# Tuning a helical minibinder against a BAG domain

The starting design is a 72-residue minibinder that lays its third helix, with part of its second, against the BAG domain of BAG family molecular chaperone regulator 1A from Schizosaccharomyces pombe.

Target: EIKAIDQYVDKELSPMYDNYVNKPSNDPKQKNKQKLMISELLLQQLLKLDGVDVLGSEKLRFERKQLVSKIQKMLDHVDQTS

Starting binder: LEAIAEALEEVIKHLSPDGAFVAEQLRKIIDDIKNGKGITEEEVIRRLLLIIRYAKVMEELKEIDEEERRNQ

The two are predicted to dock like this:
């Protein structure tokens, strides 16, 4: 479950994130829409991770924490790239 | 925490079908409270703030889509 989310972030969301950060639209309206679209999907993943049951596993708790931190950093960069 | 769970159940009743994902997230919090998984009030507040942040992004996207339809 955690690994599936990590793969989705890397394969689908990371390209959207890179595109917004590195090649934002010159149109302010379109730029804001790009920001909101990637923000929605990143936040959705954070919410899914909050609901993951780690069943007392130290390994799973660490893996969830690492992925949460990774996504938070991506989201922070999106917010700063206005 | 039981008072918070009761309030969240009431919020879910007022959510539209468009809020199915939000309702699911709120139910997970309610379940954690009722099952005594050691969830803290601070953790509940953190999860709620994240849900609110998500809902705000969804509302802003909805407004943009409505504005685009009006300009057609």
């Amino acid at each position: 479950e955690i690994k599936a989310i990590d793969q989705y972030v890397d394969k689908e969301l990371s390209p959207m994130y890179d595109n917004y950060v590195n090649k934002p639209s010159n149109d302010p309206k379109q730029k804001n829409k790009q920001k909101l679209m990637i923000s929605e999907l990143l936040l959705q993943q954070l919410l899914k991770l909050d609901g993951v049951d780690v069943l007392g596993s130290e390994k799973l708790r660490f893996e969830r924490k690492q992925l949460v931190s990774k996504i938070q950093k991506m989201l922070d960069h999106v917010d700063q790239t206005s | 925490l039981e008072a918070i769970a009761e309030a969240l159940e009431e919020v879910i009743k007022h959510l539209s079908p468009d809020g199915a994902f939000v309702a699911e997230q709120l139910r997970k919090i309610i379940d954690d409270i009722k099952n005594g998984k050691g969830i803290t009030e601070e953790e509940v507040i953190r999860r709620l703030l994240l849900i609110i942040r998500y809902a705000k992004v969804m509302e802003e996207l909805k407004e943009i889509d409505e504005e685009e339809r009006r300009n057609q």

Binder F21, L50, I51 and Y54 surround target L47, while binder R46, R53 and E68 form salt bridges with target D50, D79 and K33, respectively. Below, residues belong to the binder unless marked as the target's. All structures and outcomes are predictions, with no experimental measurements behind them.

## 1. D18H/K34R/D65E

Problem: D65 grazes target K33, while D18 and K34 make no lasting contact. What do these mutations do?

Solution: The predicted effect is neutral, so the starting design remains the baseline. None of the new side chains engages the target.

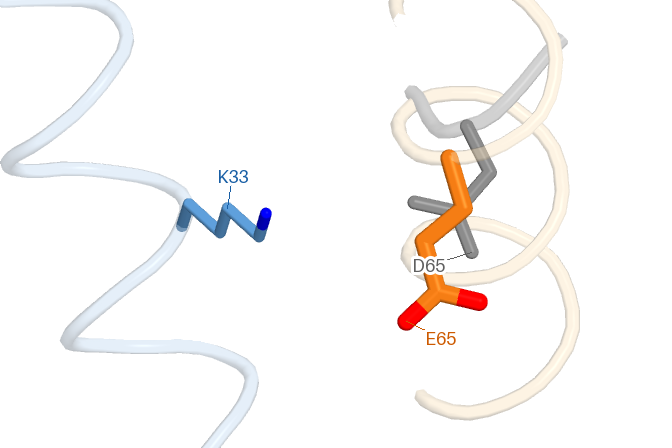
D65E near target K33, with the old side chain gray, the new one orange and the target blue. In every panel, a dashed line is a polar contact in that particular model; only those that persist from model to model count as bonds in the text.

## 2. V57L/M58K/E60M/D65W

Problem: V57, M58 and E60 together cover target L36 and E40, and D65 brushes target K33. How does this mutant fare?

Solution: The modelled interaction hardly changes, and the baseline stays. L57 shifts to target S39 and L43, and K58 forms a salt bridge with target E40. Exposed charge pairs may barely repay the cost of shedding water.

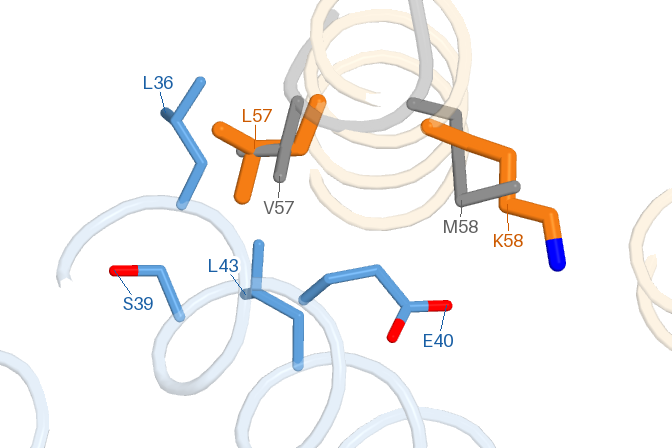
V57L/M58K beside target L36, S39, E40 and L43.

## 3. F21S/Y54V/I64Y

Problem: F21 and Y54 both lie against target Q44 and L47, and I64 against target K33. What follows their replacement?

Solution: The modelled interaction gets far weaker, and the mutant is dropped. It cannot be placed reliably on the target. Losing the aromatic rings probably hollows out the interface, although no mutation is tested alone.

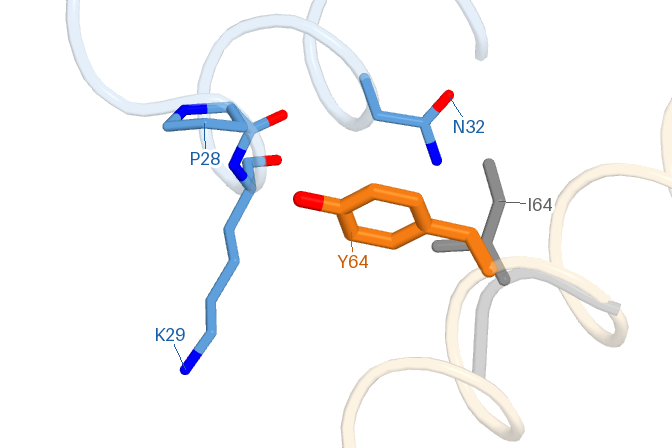
I64Y near target P28, K29 and N32, with the old binder superimposed on the new pose.

## 4. F21Y/L50K/V57Y

Problem: F21 touches target Q44, L47 and K48; L50 meets target L46 and L47; V57 meets target L36 and E40. Which way does the prediction move?

Solution: The predicted effect is negative, so the baseline holds. Y21 loses target K48, while Y57 reaches target S39 and L43. K50 leaves target L46 and pairs with target D50, which R46 releases. Trading nonpolar packing for a replacement salt bridge is plausibly a poor exchange.

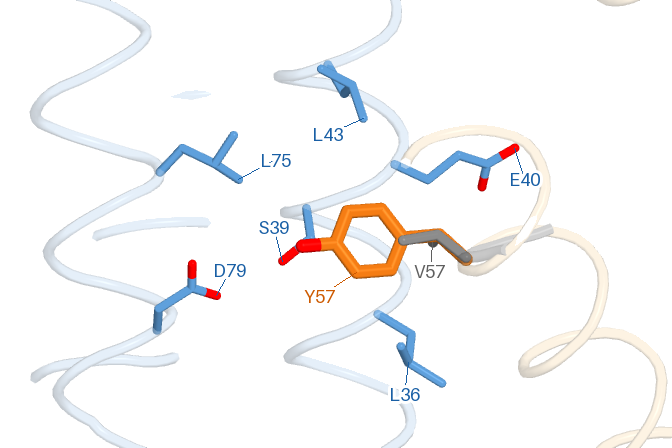
V57Y among target L36, S39, E40 and L43.

## 5. L1M/K34R/G36D

Problem: Loop residues L1 and G36 and helix 2 residue K34 have no regular target partner. What happens when they change?

Solution: The modelled interaction gets stronger, and this mutant becomes the baseline. The new residues also stay off the target, so contacts do not explain the gain.

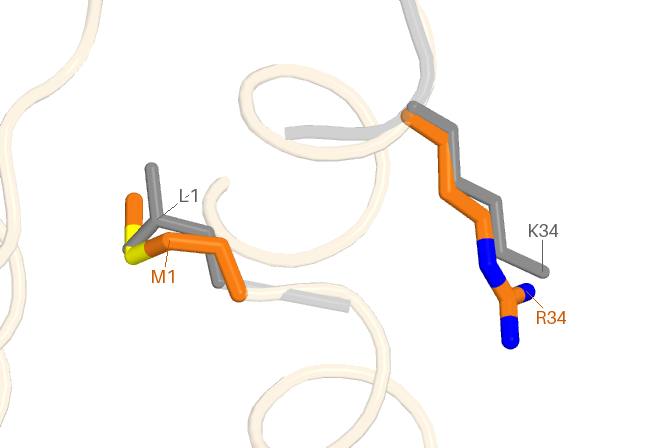
L1M/K34R, with no target residue near enough to draw.

## 6. A7E/A55I/M58I

Problem: M58 rests on target E40, whereas A7 and A55 lie outside the interface. What is the effect?

Solution: The predicted effect is positive, and these mutations are carried forward. I58 still meets target E40, and Y54 gains a hydrogen bond to target Q44. The isoleucines may help seat the nearby tyrosine.

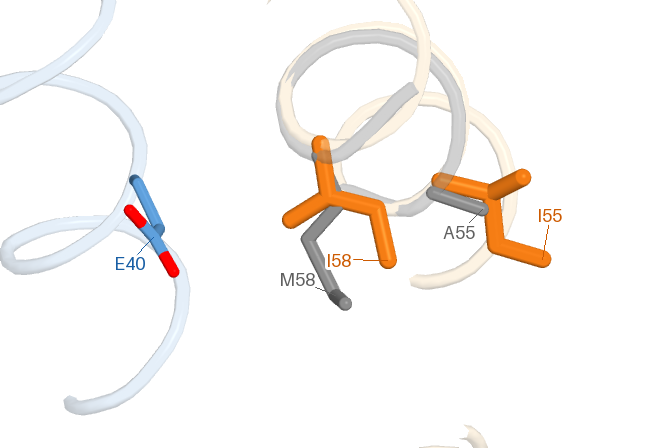
M58I/A55I beside target E40.

## 7. K37G/R47N/E60F

Problem: K37 skims target D53, R47 leans on target D50, and E60 on target L36. How does the interface respond?

Solution: The predicted effect is strongly negative, and nothing is kept. N47 and F60 retain their partners, but L50 loses target L46 and I51 loses target L47. This loosened hydrophobic center probably outweighs new polar contacts with target E40 and K29.

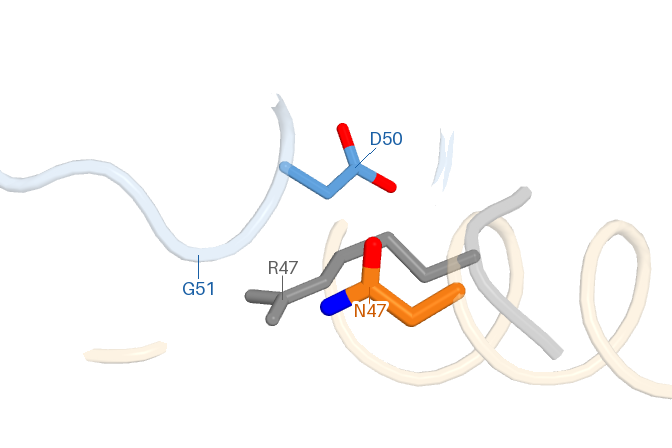
R47N beside target D50 and G51.

## 8. K28A/D32E/I58S/E60Q

Problem: K28 grazes target G51, D32 has no steady partner, and I58 and E60 touch target E40 and L36, respectively. What do you expect?

Solution: The modelled interaction stays about level, leaving the baseline in place. S58 hydrogen-bonds to target E40, and Q60 keeps target L36. The new bond may simply offset lost isoleucine packing.

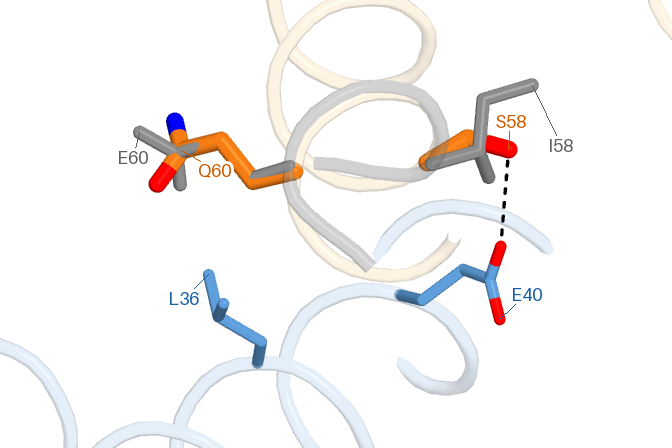
I58S/E60Q with target L36 and E40.

## 9. L49E/I58S/E60Q

Problem: The same residues facing target E40 and L36 now change alongside L49, which is off the interface. What results?

Solution: Again the predicted effect is neutral, and the baseline is retained. S58 bonds to target E40 and R53 reaches target L75, but Y54 loses its hydrogen bond to target Q44. These changes may cancel.

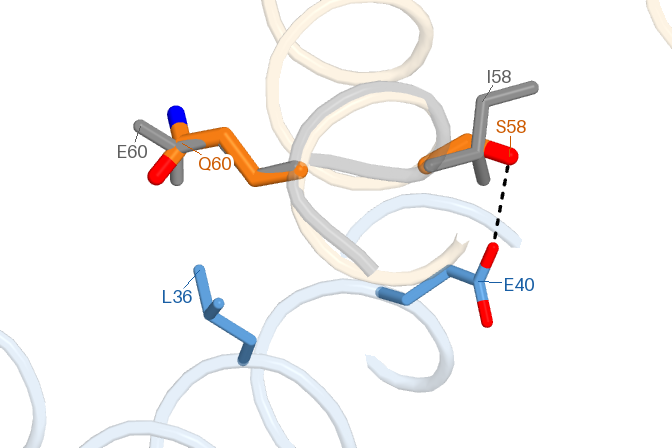
I58S/E60Q facing target L36 and E40.

## 10. I52L/I58S/E60Q/D65L

Problem: Here that pair changes with I52, which has no target partner, and D65, now salt-bridged to target K33. How does this combination do?

Solution: A stronger modelled interaction makes this the new baseline. S58 both touches and hydrogen-bonds to target E40. L65 only brushes target K33, but E68 settles against that lysine, and K28 against target G51. Since mutants 8 and 9 were neutral, I52L or D65L may contribute, though neither is isolated.

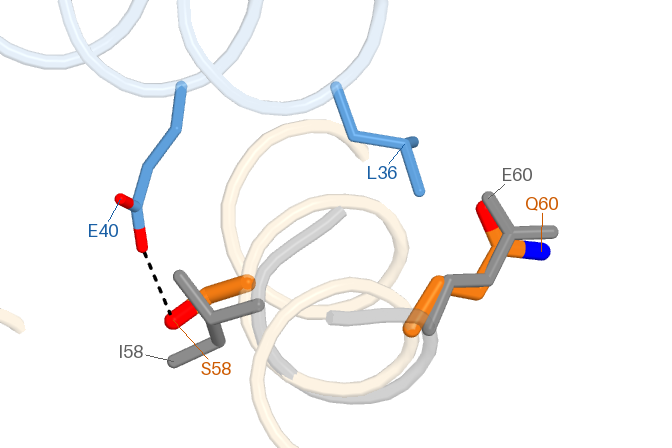
I58S/E60Q next to target L36 and E40.

## 11. S58A/Q60E/L65D

Problem: S58 bonds to target E40, Q60 lies on target L36, and L65 skims target K33. What do these mutations bring?

Solution: The modelled interaction gets weaker, so they are discarded. A58 and E60 scarcely reach their partners. D65 regains its salt bridge to target K33, apparently too little to make up for the lost hydrogen bond and packing.

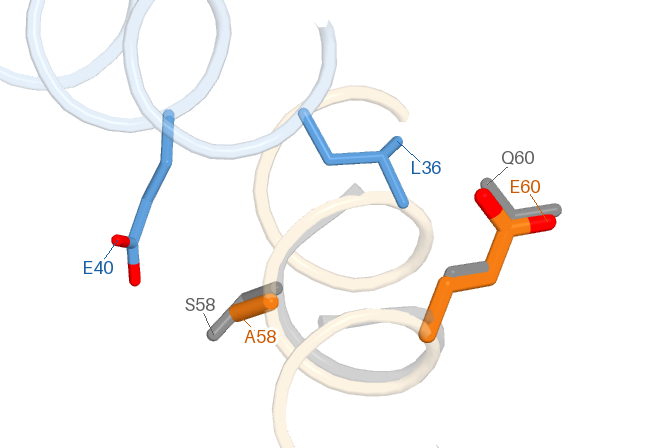
S58A/Q60E near target L36 and E40.

## 12. F21L/Q25R/D36G/S58I

Problem: F21 spans target Q44, L47 and K48, Q25 touches target L47, S58 bonds to target E40, and D36 has no target partner. What is the outcome?

Solution: The predicted effect is large and negative, and the baseline stands. R25 hydrogen-bonds to the backbone of target L47, but L21 loses target K48, I58 cannot make serine's bond, and K37 loses its salt bridge to target D53. Removing the ring is a plausible cause among several.

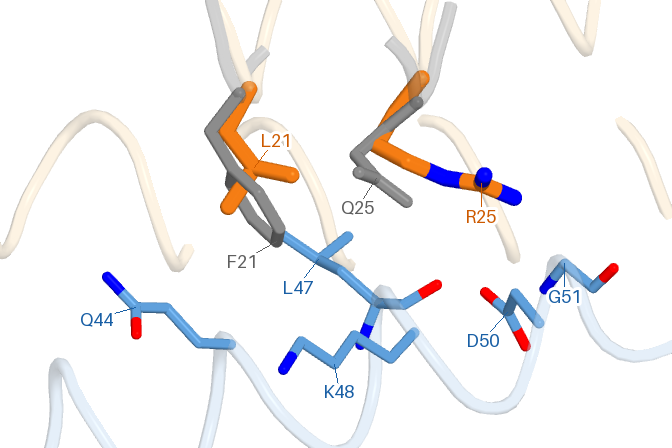
F21L/Q25R with target Q44, L47 and K48.

## 13. L49E/S58I/E63K

Problem: Of these residues, only S58 contacts the target, at its E40. How does the mutant compare?

Solution: With a weaker modelled interaction, it is set aside. I58 touches target E40 without a hydrogen bond, and K28 leaves target G51. Serine was not consistently favored over isoleucine earlier, so the bond's value may depend on its surroundings.

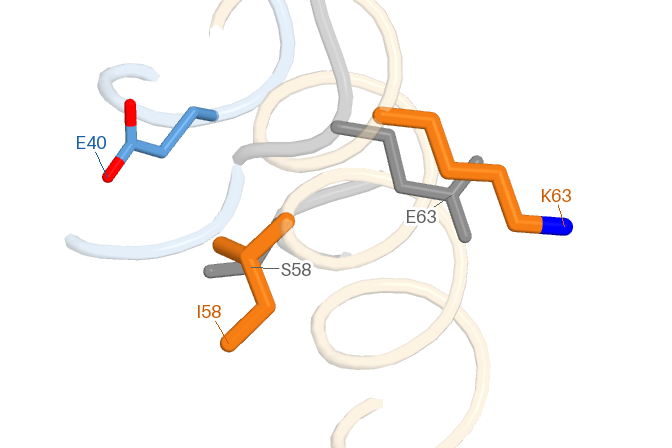
S58I/E63K with target E40.

## 14. Q25M/K37R/R46Y

Problem: Q25 rests on target L47, while K37 and R46 pair with target D53 and D50, respectively. What happens on replacing them?

Solution: The predicted effect is negative, and the baseline is kept. M25 still touches target L47 and Y46 hydrogen-bonds to target Q72, but both salt bridges vanish, which likely explains the loss.

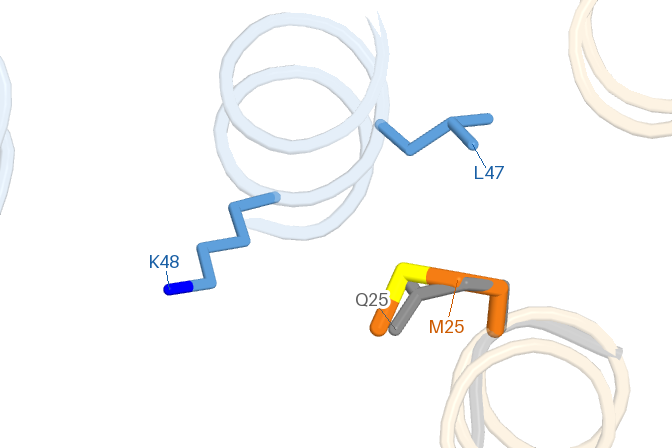
Q25M beside target L47 and K48.

## What the predictions favor

The best design is mutant 10, carrying L1M/A7E/K34R/G36D/I52L/A55I/M58S/E60Q/D65L. Its modelled interaction is far stronger than the starting design's.

Final binder: MEAIAEELEEVIKHLSPDGAFVAEQLRKIIDDIRNDKGITEEEVIRRLLLILRYIKVSEQLKEILEEERRNQ

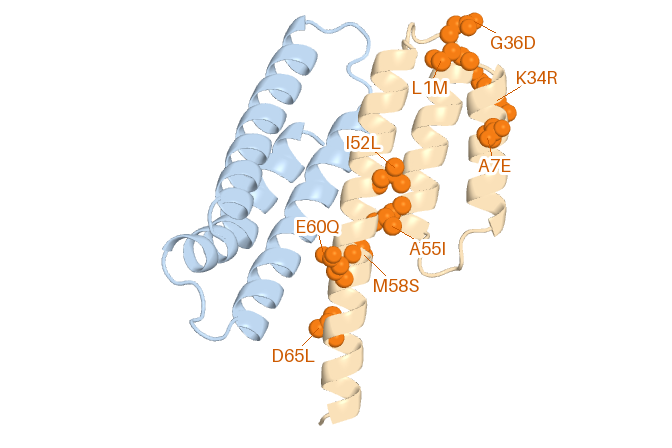
The final complex, with the target pale blue, the binder pale orange and side chains that differ from the start as orange spheres.

The predictions favor a hydrophobic center around target L47, with aromatic F21 and Y54 and aliphatic L50 and I51. Around it, the best design keeps positive K37, R46 and R53 opposite target D53, D50 and D79.

The stretch facing target L36 and E40 is more tolerant. Serine at 58 and glutamine at 60 suit it when combined with leucines at 52 and 65, and positions off the interface can matter too.

The predictions argue against combinations that remove the central rings, put a charge at 50 or give up the salt bridges to target D50 and D53. Extra polar contacts do not appear to compensate for lost central packing.